The target is the response regulatory domain of an uncharacterized 76.5 kDa protein encoded in the phbC 3' region of Thiocystis violacea. Its site comprises a helix rich in charged and polar side chains, a neighbouring strand and nearby loops. The binder is an antibody Fv.

Target sequence: RVLYLGSDQGLMRDLTALVEPKSVQLVQLGSASALAQELRRLAPEVVILDAAAVSVEGGLAAFLGTLYGGEAFHPRAICIARAGSGEDRMEQRLAALRAGAASYLVPPISVKRLASRVLRMC

Starting design: VH: QVQLVQSGAEVKKPGASVKVSCKASGYTFTFYRINWVRQAPGQGLEWMGWIDPKFGTTNYAQKVQGRVTMTADTSTSTAYMDLRSLRSDDTAVYYCARSLIDSRGPTFSVWGQGTTVTVSS VL: DIVMTQTPLSLSVTPGQPASISCKSSQSLLSFLGNTFLYWYLQKPGQPPQLLIYKASNRASGVPDRFSGSGSGTDFTLKISRVEAEDVGIYYCMQDREGPVTFGQGTKVEIK

Here is the predicted structure of the unmutated complex.
């Protein structure tokens, strides 16, 4: 079972088409505030975090720090950077990985490679 | 046949709440999302959110975030939309519509008949 | 949010004549696997919307072949080859490529 936090319906649908035949269920969340509760309830093996859906100061790294703080339970996190920005991608990548991300992806995304990573982590 | 049947019209005062039901039949309820779309008089269509009945997860439009709760009862194959703190600009016809999770077919292809909610003092 | 812009907003057609409706999106509706998440609906007076075209160019089940959809990326067109009285109503394009789901403003089609 895999959680996707984000609003990219094209990604959600295409990824679902690739992973569900391999018995992996993809569940979409619309709100970052719901993620901590859903992690406990659904106990996913992988979470996919879209940076555009994480509107917190300090970005994905701060969100991961809050998410993993105080619990020993750590689903593997695949982070997706914001598209088309002039952001310092190396620094943000390193910060996310230090905060516990298993992978950090920069658009444009290969959905087939993302599906392969998800399937290997399950 | 696949069908979504909604509860009847409602008249409410500002500040009240409304709960609209959407009963599904003719398909496996937990395989599809239920979306809620509203249409104010003389206006276009506005998406309000969806619920995934299998997992109980939701996604709400920003405009109604904090005022809406969408639920599903899998034992009765019924989805609900509860809108609180009603205002006169919530006067609309409220539709439920079924959507697919994957990319292979049509979506929003089955709609309920609509539920008119009128908010007036 | 992806903005969907329809033109024209109103269309008056002589029965039997063609009609064409344009829909432009503020961002590409193309997905990673090549799907185009653009949909066309007809809302007849007093009825819920009904699906006409899915994924830009595919007719939904039961939709007459006088309806056709075309376009890619950000520019899409719905064509009705010969307008009939039963085609009156408001036509909407919709995208579900990126949340939130958004609709065009609608195009009202009337018979002259």
């Amino acid at each position: 079972r895999v959680l996707y936090l984000g609003s990219d319906q094209g990604l959600m649908r295409d990824l679902t088409a690739l992973v569900e035949p391999k018995s992996v269920q993809l569940v979409q969340l619309g709100s970052a505030s719901a993620l901590a509760q859903e992690l406990r309830r659904l106990a996913p093996e992988v979470v996919i975090l879209d940076a555009a859906a994480v509107s917190v100061e300090g970005g994905l790294a701060a969100f991961l720090g809050t998410l993993y703080g105080g619990e020993a339970f750590h689903p593997r996190a695949i982070c997706i950077a914001r598209a088309g920005s002039g952001e310092d991608r190396m620094e943000q990548r390193l910060a996310a990985l230090r905060a516990g991300a298993a992978s950090y992806l920069v658009p444009p995304i290969s959905v087939k490679r993302l599906a392969s990573r998800v399937l290997r982590m399950c | 046949q696949v069908q979504l049947v909604q509860s009847g019209a409602e008249v409410k005062k500002p500040g009240a709440s409304v709960k609209v039901s959407c009963k599904a039949s003719g398909y496996t309820f937990t395989f599809y999302r239920i979306n809620w779309v509203r249409q104010a008089p003389g206006q276009g269509l506005e998406w309000m959110g969806w619920i995934d009945p299998k997992f109980g997860t939701t996604n709400y439009a920003q405009k109604v975030q904090g005022r809406v709760t969408m639920t599903a009862d899998t034992s009765t194959s019924t989805a609900y939309m509860d809108l609180r703190s009603l205002r006169s600009d919530d006067t609309a016809v409220y539709y439920c519509a079924r959507s697919l999770i994957d990319s292979r077919g049509p979506t929003f292809s089955v709609w309920g008949q609509g539920t008119t909610v009128t908010v007036s003092s | 949010d992806i903005v969907m812009t329809q033109t024209p907003l109103s269309l008056s057609v002589t029965p039997g004549q063609p009609a064409s409706i344009s829909c432009k999106s503020s961002q590409s509706l193309l997905s990673f696997l090549g799907n185009t998440f653009l949909y066309w609906y007809l809302q007849k007076p007093g009825q819920p919307p009904q699906l006409l075209i899915y994924k830009a160019s595919n007719r939904a089940s039961g939709v007459p072949d006088r309806f056709s959809g075309s376009g890619s990326g950000t520019d899409f067109t719905l064509k009705i080859s010969r307008v009939e009285a039963e085609d009156v109503g408001i036509y909407y394009c919709m995208q579900d490529r990126e949340g939130p789901v958004t609709f065009g403003q609608g195009t009202k089609v009337e018979i002259k």

All structures and outcomes here are computed, so they are plausible predictions that no measurement has confirmed.

Binder residues carry H: for the heavy chain or L: for the light, and target residues have no prefix. Numbering runs sequentially along each chain. Each round alters the template, meaning the best design so far, and is compared with it.

## Round 1

Introduce H:Phe55 to Gln, H:Asp102 to Asn and L:Phe32 to Ile, and you get a steep decline in predicted binding. In the template, H:Phe55 lies against Arg1, Gln25 and Val27, H:Asp102 against Thr16, and L:Phe32 against Leu11, Ile109 and Val111. Losing two aromatic rings may loosen both patches they cover, but the variant cannot be placed reliably, so its contacts are unknown. The template stays.

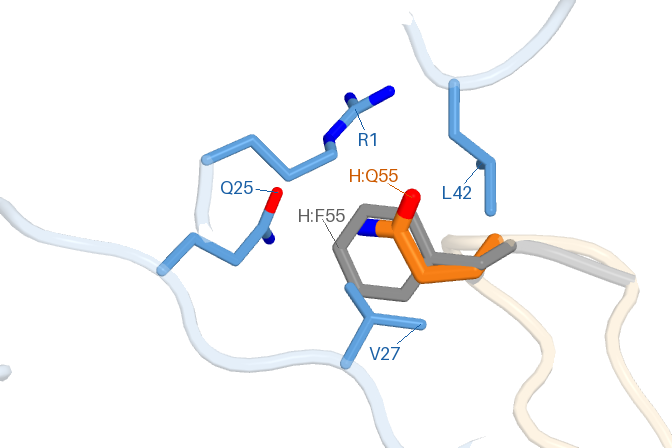
H:Phe55 to Gln near Arg1, Gln25 and Val27, with the old side chain gray, the new one orange and target residues blue. These views use one predicted model apiece and draw its polar contacts as dashes; the text counts only contacts that most of the models share.

## Round 2

Here the substitutions are H:Ser103 to Arg and L:Ser31 to Tyr, and modelled binding worsens greatly. Both serines hydrogen-bond to Asp14 in the template. The new arrangement is uncertain, but much larger side chains probably crowd a space suited to small hydroxyl groups. Neither is kept.

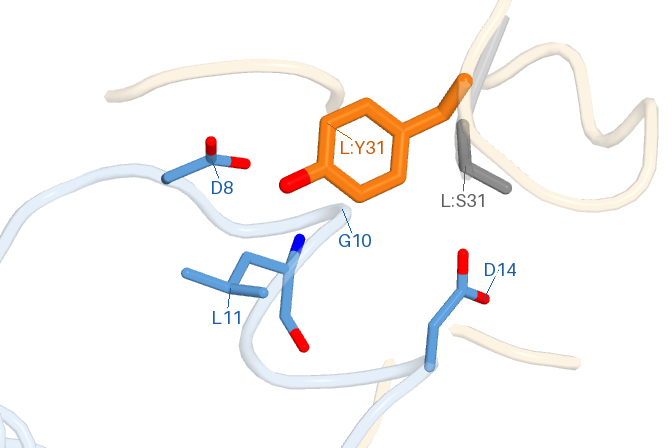
L:Ser31 to Tyr near Gly10 and Asp14, with the variant overlaid on the template's pose.

## Round 3

In the L:Phe32 to Tyr variant, the binder's predicted hold on the target is stronger. The ring still meets Leu11, Ile109 and Val111, and the backbone still bonds to Asp14. Tyrosine adds a hydrogen bond to Asp8, so the likely benefit is a polar contact gained without sacrificing hydrophobic ones. Elsewhere, H:Asp102 picks up contact with Ala17. This variant becomes the template.

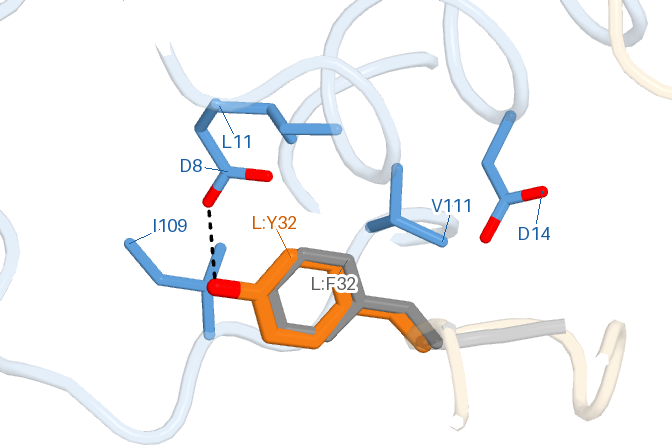
L:Phe32 to Tyr among Asp8, Leu11, Ile109 and Val111.

## Round 4

Changing H:Phe55 to His and L:Arg97 to Tyr makes computed binding far weaker. Histidine is more polar than the ring that covers Val27 and Leu42, and tyrosine cannot reproduce the salt bridge from L:Arg97 to Asp8. Either could matter, and no dependable structure emerges to distinguish them. Both are dropped.

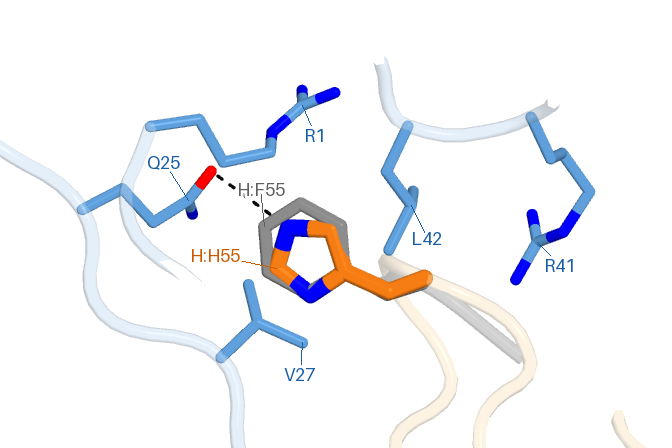
H:Phe55 to His beside Gln25, Val27 and Leu42.

## Round 5

Relative to the template, H:Ser103 to Asn, L:Phe37 to His and L:Arg97 to Glu are predicted to make a much poorer binder. The original residues respectively bond to Asp14, cover Gly10 and Arg13, and pair with Asp8. A glutamate facing Asp8 would trade attraction for repulsion, though this is only an inference because the variant's position is unresolved. The template stands.

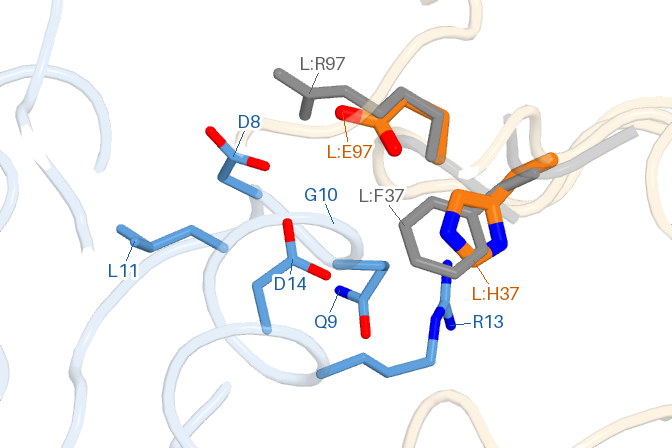
L:Arg97 to Glu and L:Phe37 to His around Asp8, Gly10 and Arg13.

## Round 6

The binder bearing L:Leu33 to Gly and L:Gly99 to Asn is expected to engage the target more tightly than the template does. L:Gly33 gives up leucine's packing against Asp14, Leu18, Val111 and Lys112 but retains the backbone bond to Asp14. L:Asn99 keeps its backbone bond to Ser7, while its side chain touches Ser7 and hydrogen-bonds to Gln9.

These additions may outweigh the losses, which include hydrogen bonds from H:Ser103 to Asp14 and from L:Tyr32 to Asp8 and Asp14. Neither substitution is tested alone, and both are carried forward.

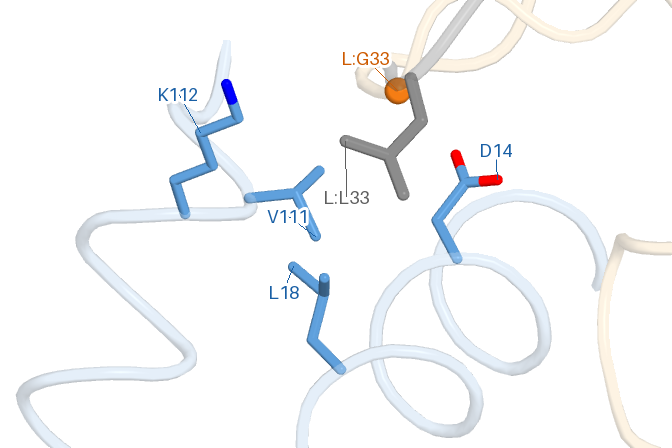
L:Leu33 to Gly near Asp14, Leu18, Val111 and Lys112.

## Round 7

Introduce H:Arg33 to Lys, H:Phe55 to Leu and L:Arg97 to Lys, and predicted binding declines. The lysines preserve the hydrogen bond to Gln28 and the salt bridge to Asp8. Leucine still reaches Val27 but no longer Arg1 or Gln25, suggesting that a broad ring fits better. L:Glu98 also comes close to the like-charged Asp8, another possible cost. The template is retained.

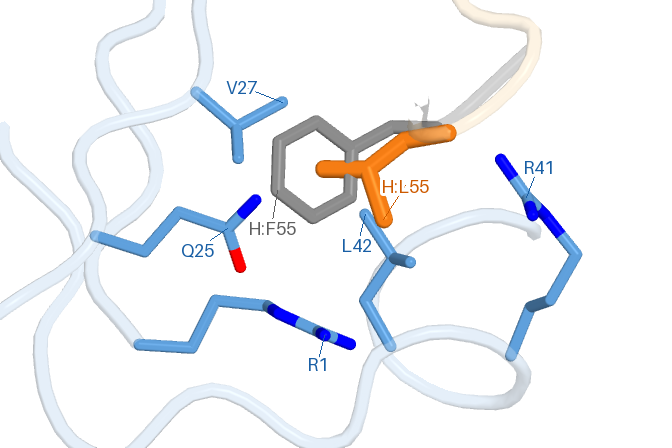
H:Phe55 to Leu beside Arg1, Gln25 and Val27.

## Round 8

This round tests H:Asp102 to Gln, L:Asn35 to Ser and L:Asn99 to Leu, and modelled binding improves. Aspartate touches Thr16 and Ala17, whereas the longer, neutral glutamine keeps Thr16 and hydrogen-bonds to Glu20, which an acid would tend to repel. L:Leu99 loses the hydrogen bond to Gln9 but still rests against Ser7 and Gln9, and L:Ser35 largely lets go of Asp14.

Nearby, L:Asp96 gains a bond to Gln9 and L:Glu98 one to Ser7, while H:Ile101 reaches Met12. The benefit may be spread over several of these changes. All three substitutions enter the template.

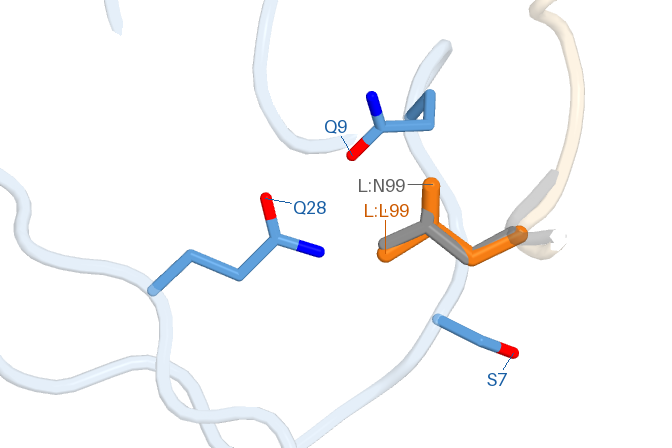
L:Asn99 to Leu next to Ser7 and Gln9.

## Round 9

With H:Leu100 to Phe and L:Leu99 to Thr, the predicted hold on the target is about the same. H:Phe100 forms a backbone bond to Arg13, which leucine only grazes. L:Thr99 keeps the backbone bond to Ser7 and contact with Gln9, but its packing against Ser7 goes, as does packing elsewhere against Met12 and Glu20. Gains and losses appear to cancel, and the template stays.

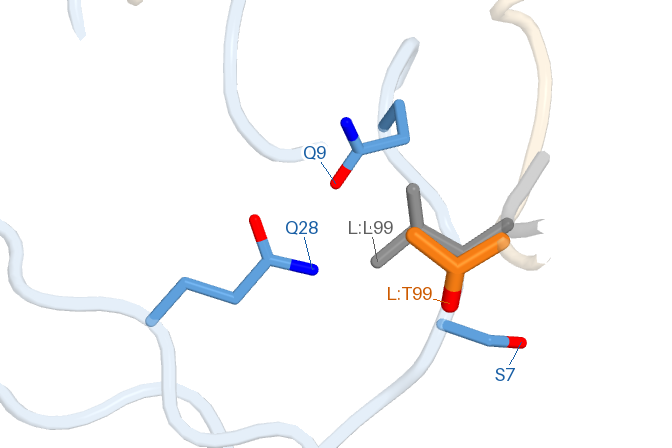
L:Leu99 to Thr next to Ser7 and Gln9.

## Round 10

Together, H:Thr58 to Leu, L:Tyr32 to Leu and L:Leu99 to Tyr make computed binding much weaker. H:Thr58 hardly meets the target, so the likelier causes are removal of the ring against Pro108 and Ile109, or excess bulk beside Ser7 and Gln9. The modelled complex is too uncertain to settle this, and nothing is kept.

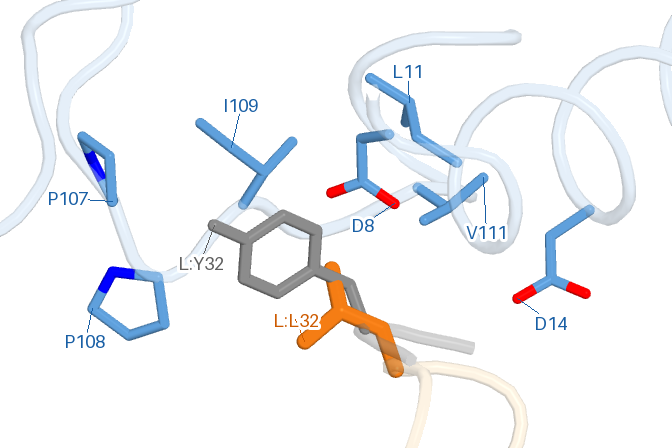
L:Tyr32 to Leu near Pro108 and Ile109.

## Round 11

Compared with the template, L:Ser31 to Thr, L:Tyr32 to Thr and L:Gly33 to Ser give a poorer predicted binder. L:Thr31 still touches Gly10 but loses the bond to Asp14. L:Thr32 leaves Pro108 and Ile109 and only brushes Val111. L:Ser33 bonds to Asp14, as the glycine backbone already does, so it probably offers little compensation. The variant is set aside.

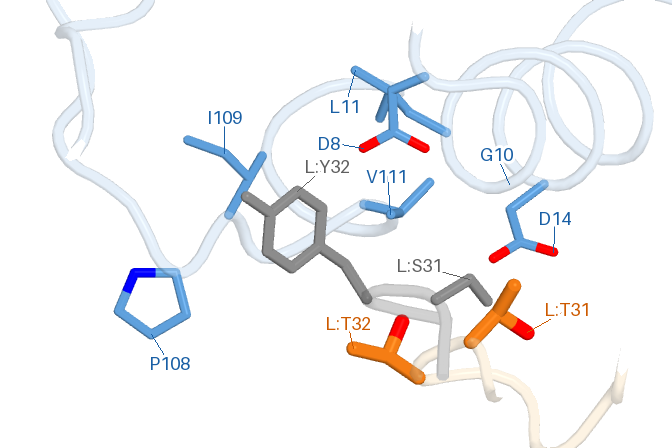
L:Tyr32 to Thr and L:Ser31 to Thr around Gly10, Asp14, Pro108 and Ile109.

## Round 12

The binder carrying H:Arg33 to Lys and L:Phe37 to Thr is expected to engage far less tightly than the template. Lysine preserves the bond to Gln28, but threonine scarcely reaches Gly10 and Arg13. Glycine leaves a helix surface exposed for a flat ring to cover, so the missing phenylalanine is a plausible cause, though not an isolated one. Heavy-chain contacts with Met12 and Glu20 also disappear. Neither substitution is adopted.

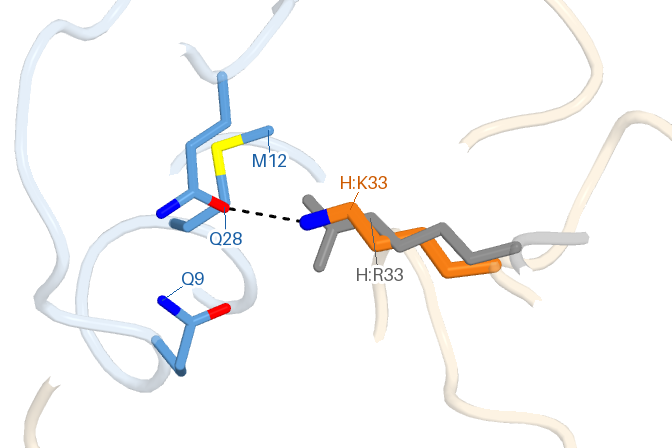
H:Arg33 to Lys near Gln9, Met12 and Gln28.

## Round 13

Introduce H:Phe55 to Met and L:Gly33 to Arg, and the result is a decline in predicted binding. Methionine keeps Gln25 and Val27 but loses Arg1. L:Arg33 adds packing against Asp14, Leu18 and Val111, while L:Asp96 loses its contacts with Gln9. Filling the space beside Leu18 does not seem to repay the losses, and the template remains.

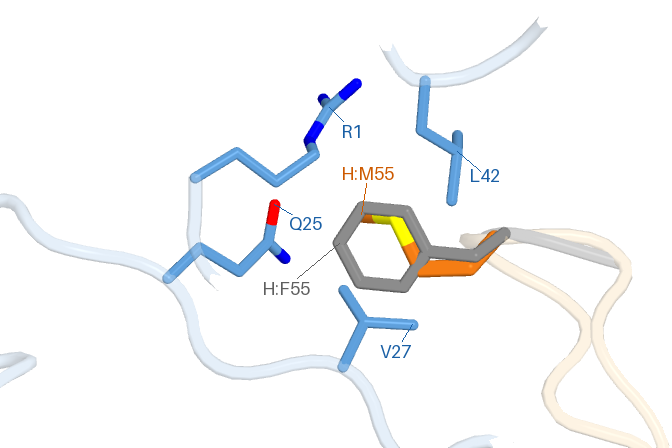
H:Phe55 to Met beside Arg1, Gln25 and Val27.

## Round 14

Next come H:Ile101 to Thr and L:Arg97 to Gly, and modelled binding worsens. Isoleucine lies across Met12, Arg13 and Thr16, which the smaller threonine only skims. L:Gly97 retains the backbone bonds to Gln9 and Gly10 but has no side chain to pair with Asp8. Lost packing and lost charge attraction may both contribute. The template is unchanged.

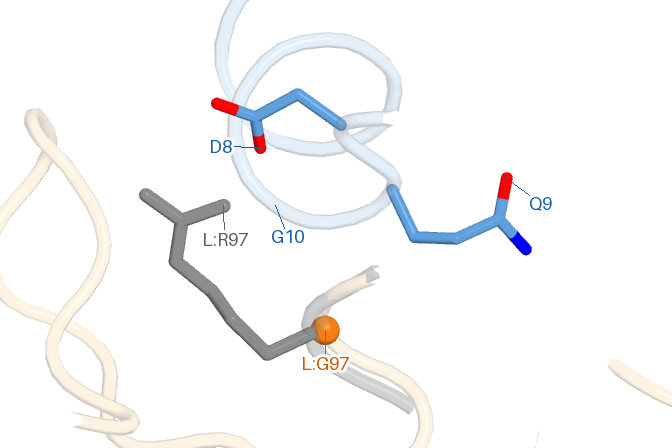
L:Arg97 to Gly beside Asp8, Gln9 and Gly10.

## Round 15

In the variant with H:Thr107 to Val, L:Tyr32 to Phe and L:Asp96 to Tyr, the predicted hold is far weaker. No trustworthy placement emerges. H:Thr107 is peripheral, and phenylalanine at L:32 still permits a defined interface in the starting design. Suspicion therefore falls mainly on replacing L:Asp96, which forms a salt bridge with Arg13 and a hydrogen bond with Gln9. None is carried forward.

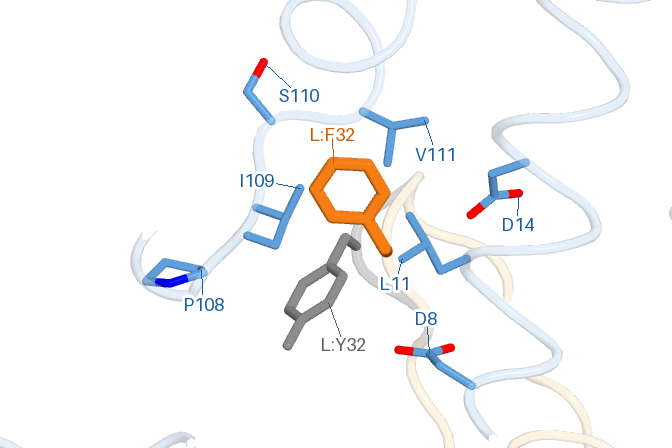
L:Tyr32 to Phe near Pro108 and Ile109, with the variant overlaid on the template's pose.

## What the target wants

The best design is the round 8 variant, predicted to bind far better than the start. It differs by H:Asp102 to Gln, L:Phe32 to Tyr, L:Leu33 to Gly, L:Asn35 to Ser and L:Gly99 to Leu.

Final design: VH: QVQLVQSGAEVKKPGASVKVSCKASGYTFTFYRINWVRQAPGQGLEWMGWIDPKFGTTNYAQKVQGRVTMTADTSTSTAYMDLRSLRSDDTAVYYCARSLIQSRGPTFSVWGQGTTVTVSS VL: DIVMTQTPLSLSVTPGQPASISCKSSQSLLSYGGSTFLYWYLQKPGQPPQLLIYKASNRASGVPDRFSGSGSGTDFTLKISRVEAEDVGIYYCMQDRELPVTFGQGTKVEIK

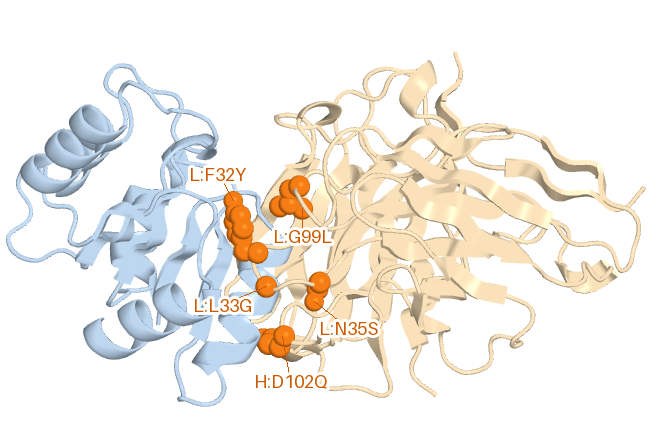
The final complex, with the target pale blue, the binder pale orange and side chains that differ from the start as orange spheres.

Along the helix and the loop before it, the predictions favor matched polar partners: L:Asp96 for Arg13, L:Arg97 for Asp8, a small L:Ser31 for Asp14 and a neutral H:Gln102 for Glu20. Hydrophobic L:Phe37 and H:Ile101 cover the helix surface. Glycine suffices at L:33, which bonds through its backbone, and a medium-sized side chain at L:99 suits Ser7 and Gln9.

On the flanks they favor aromatic rings. H:Phe55 covers Arg1, Gln25 and Val27, while H:Trp50 joins H:Arg33 at Gln28, and L:Tyr32 meets Pro108 and Ile109. Only the preference for tyrosine over phenylalanine at L:32 rests on a lone substitution; the rest is inferred from contacts and combined changes. With that caution, the predictions argue against replacing the rings at H:55, L:32 and L:37 with smaller side chains, removing either salt bridge, or crowding the serine positions beside Asp14.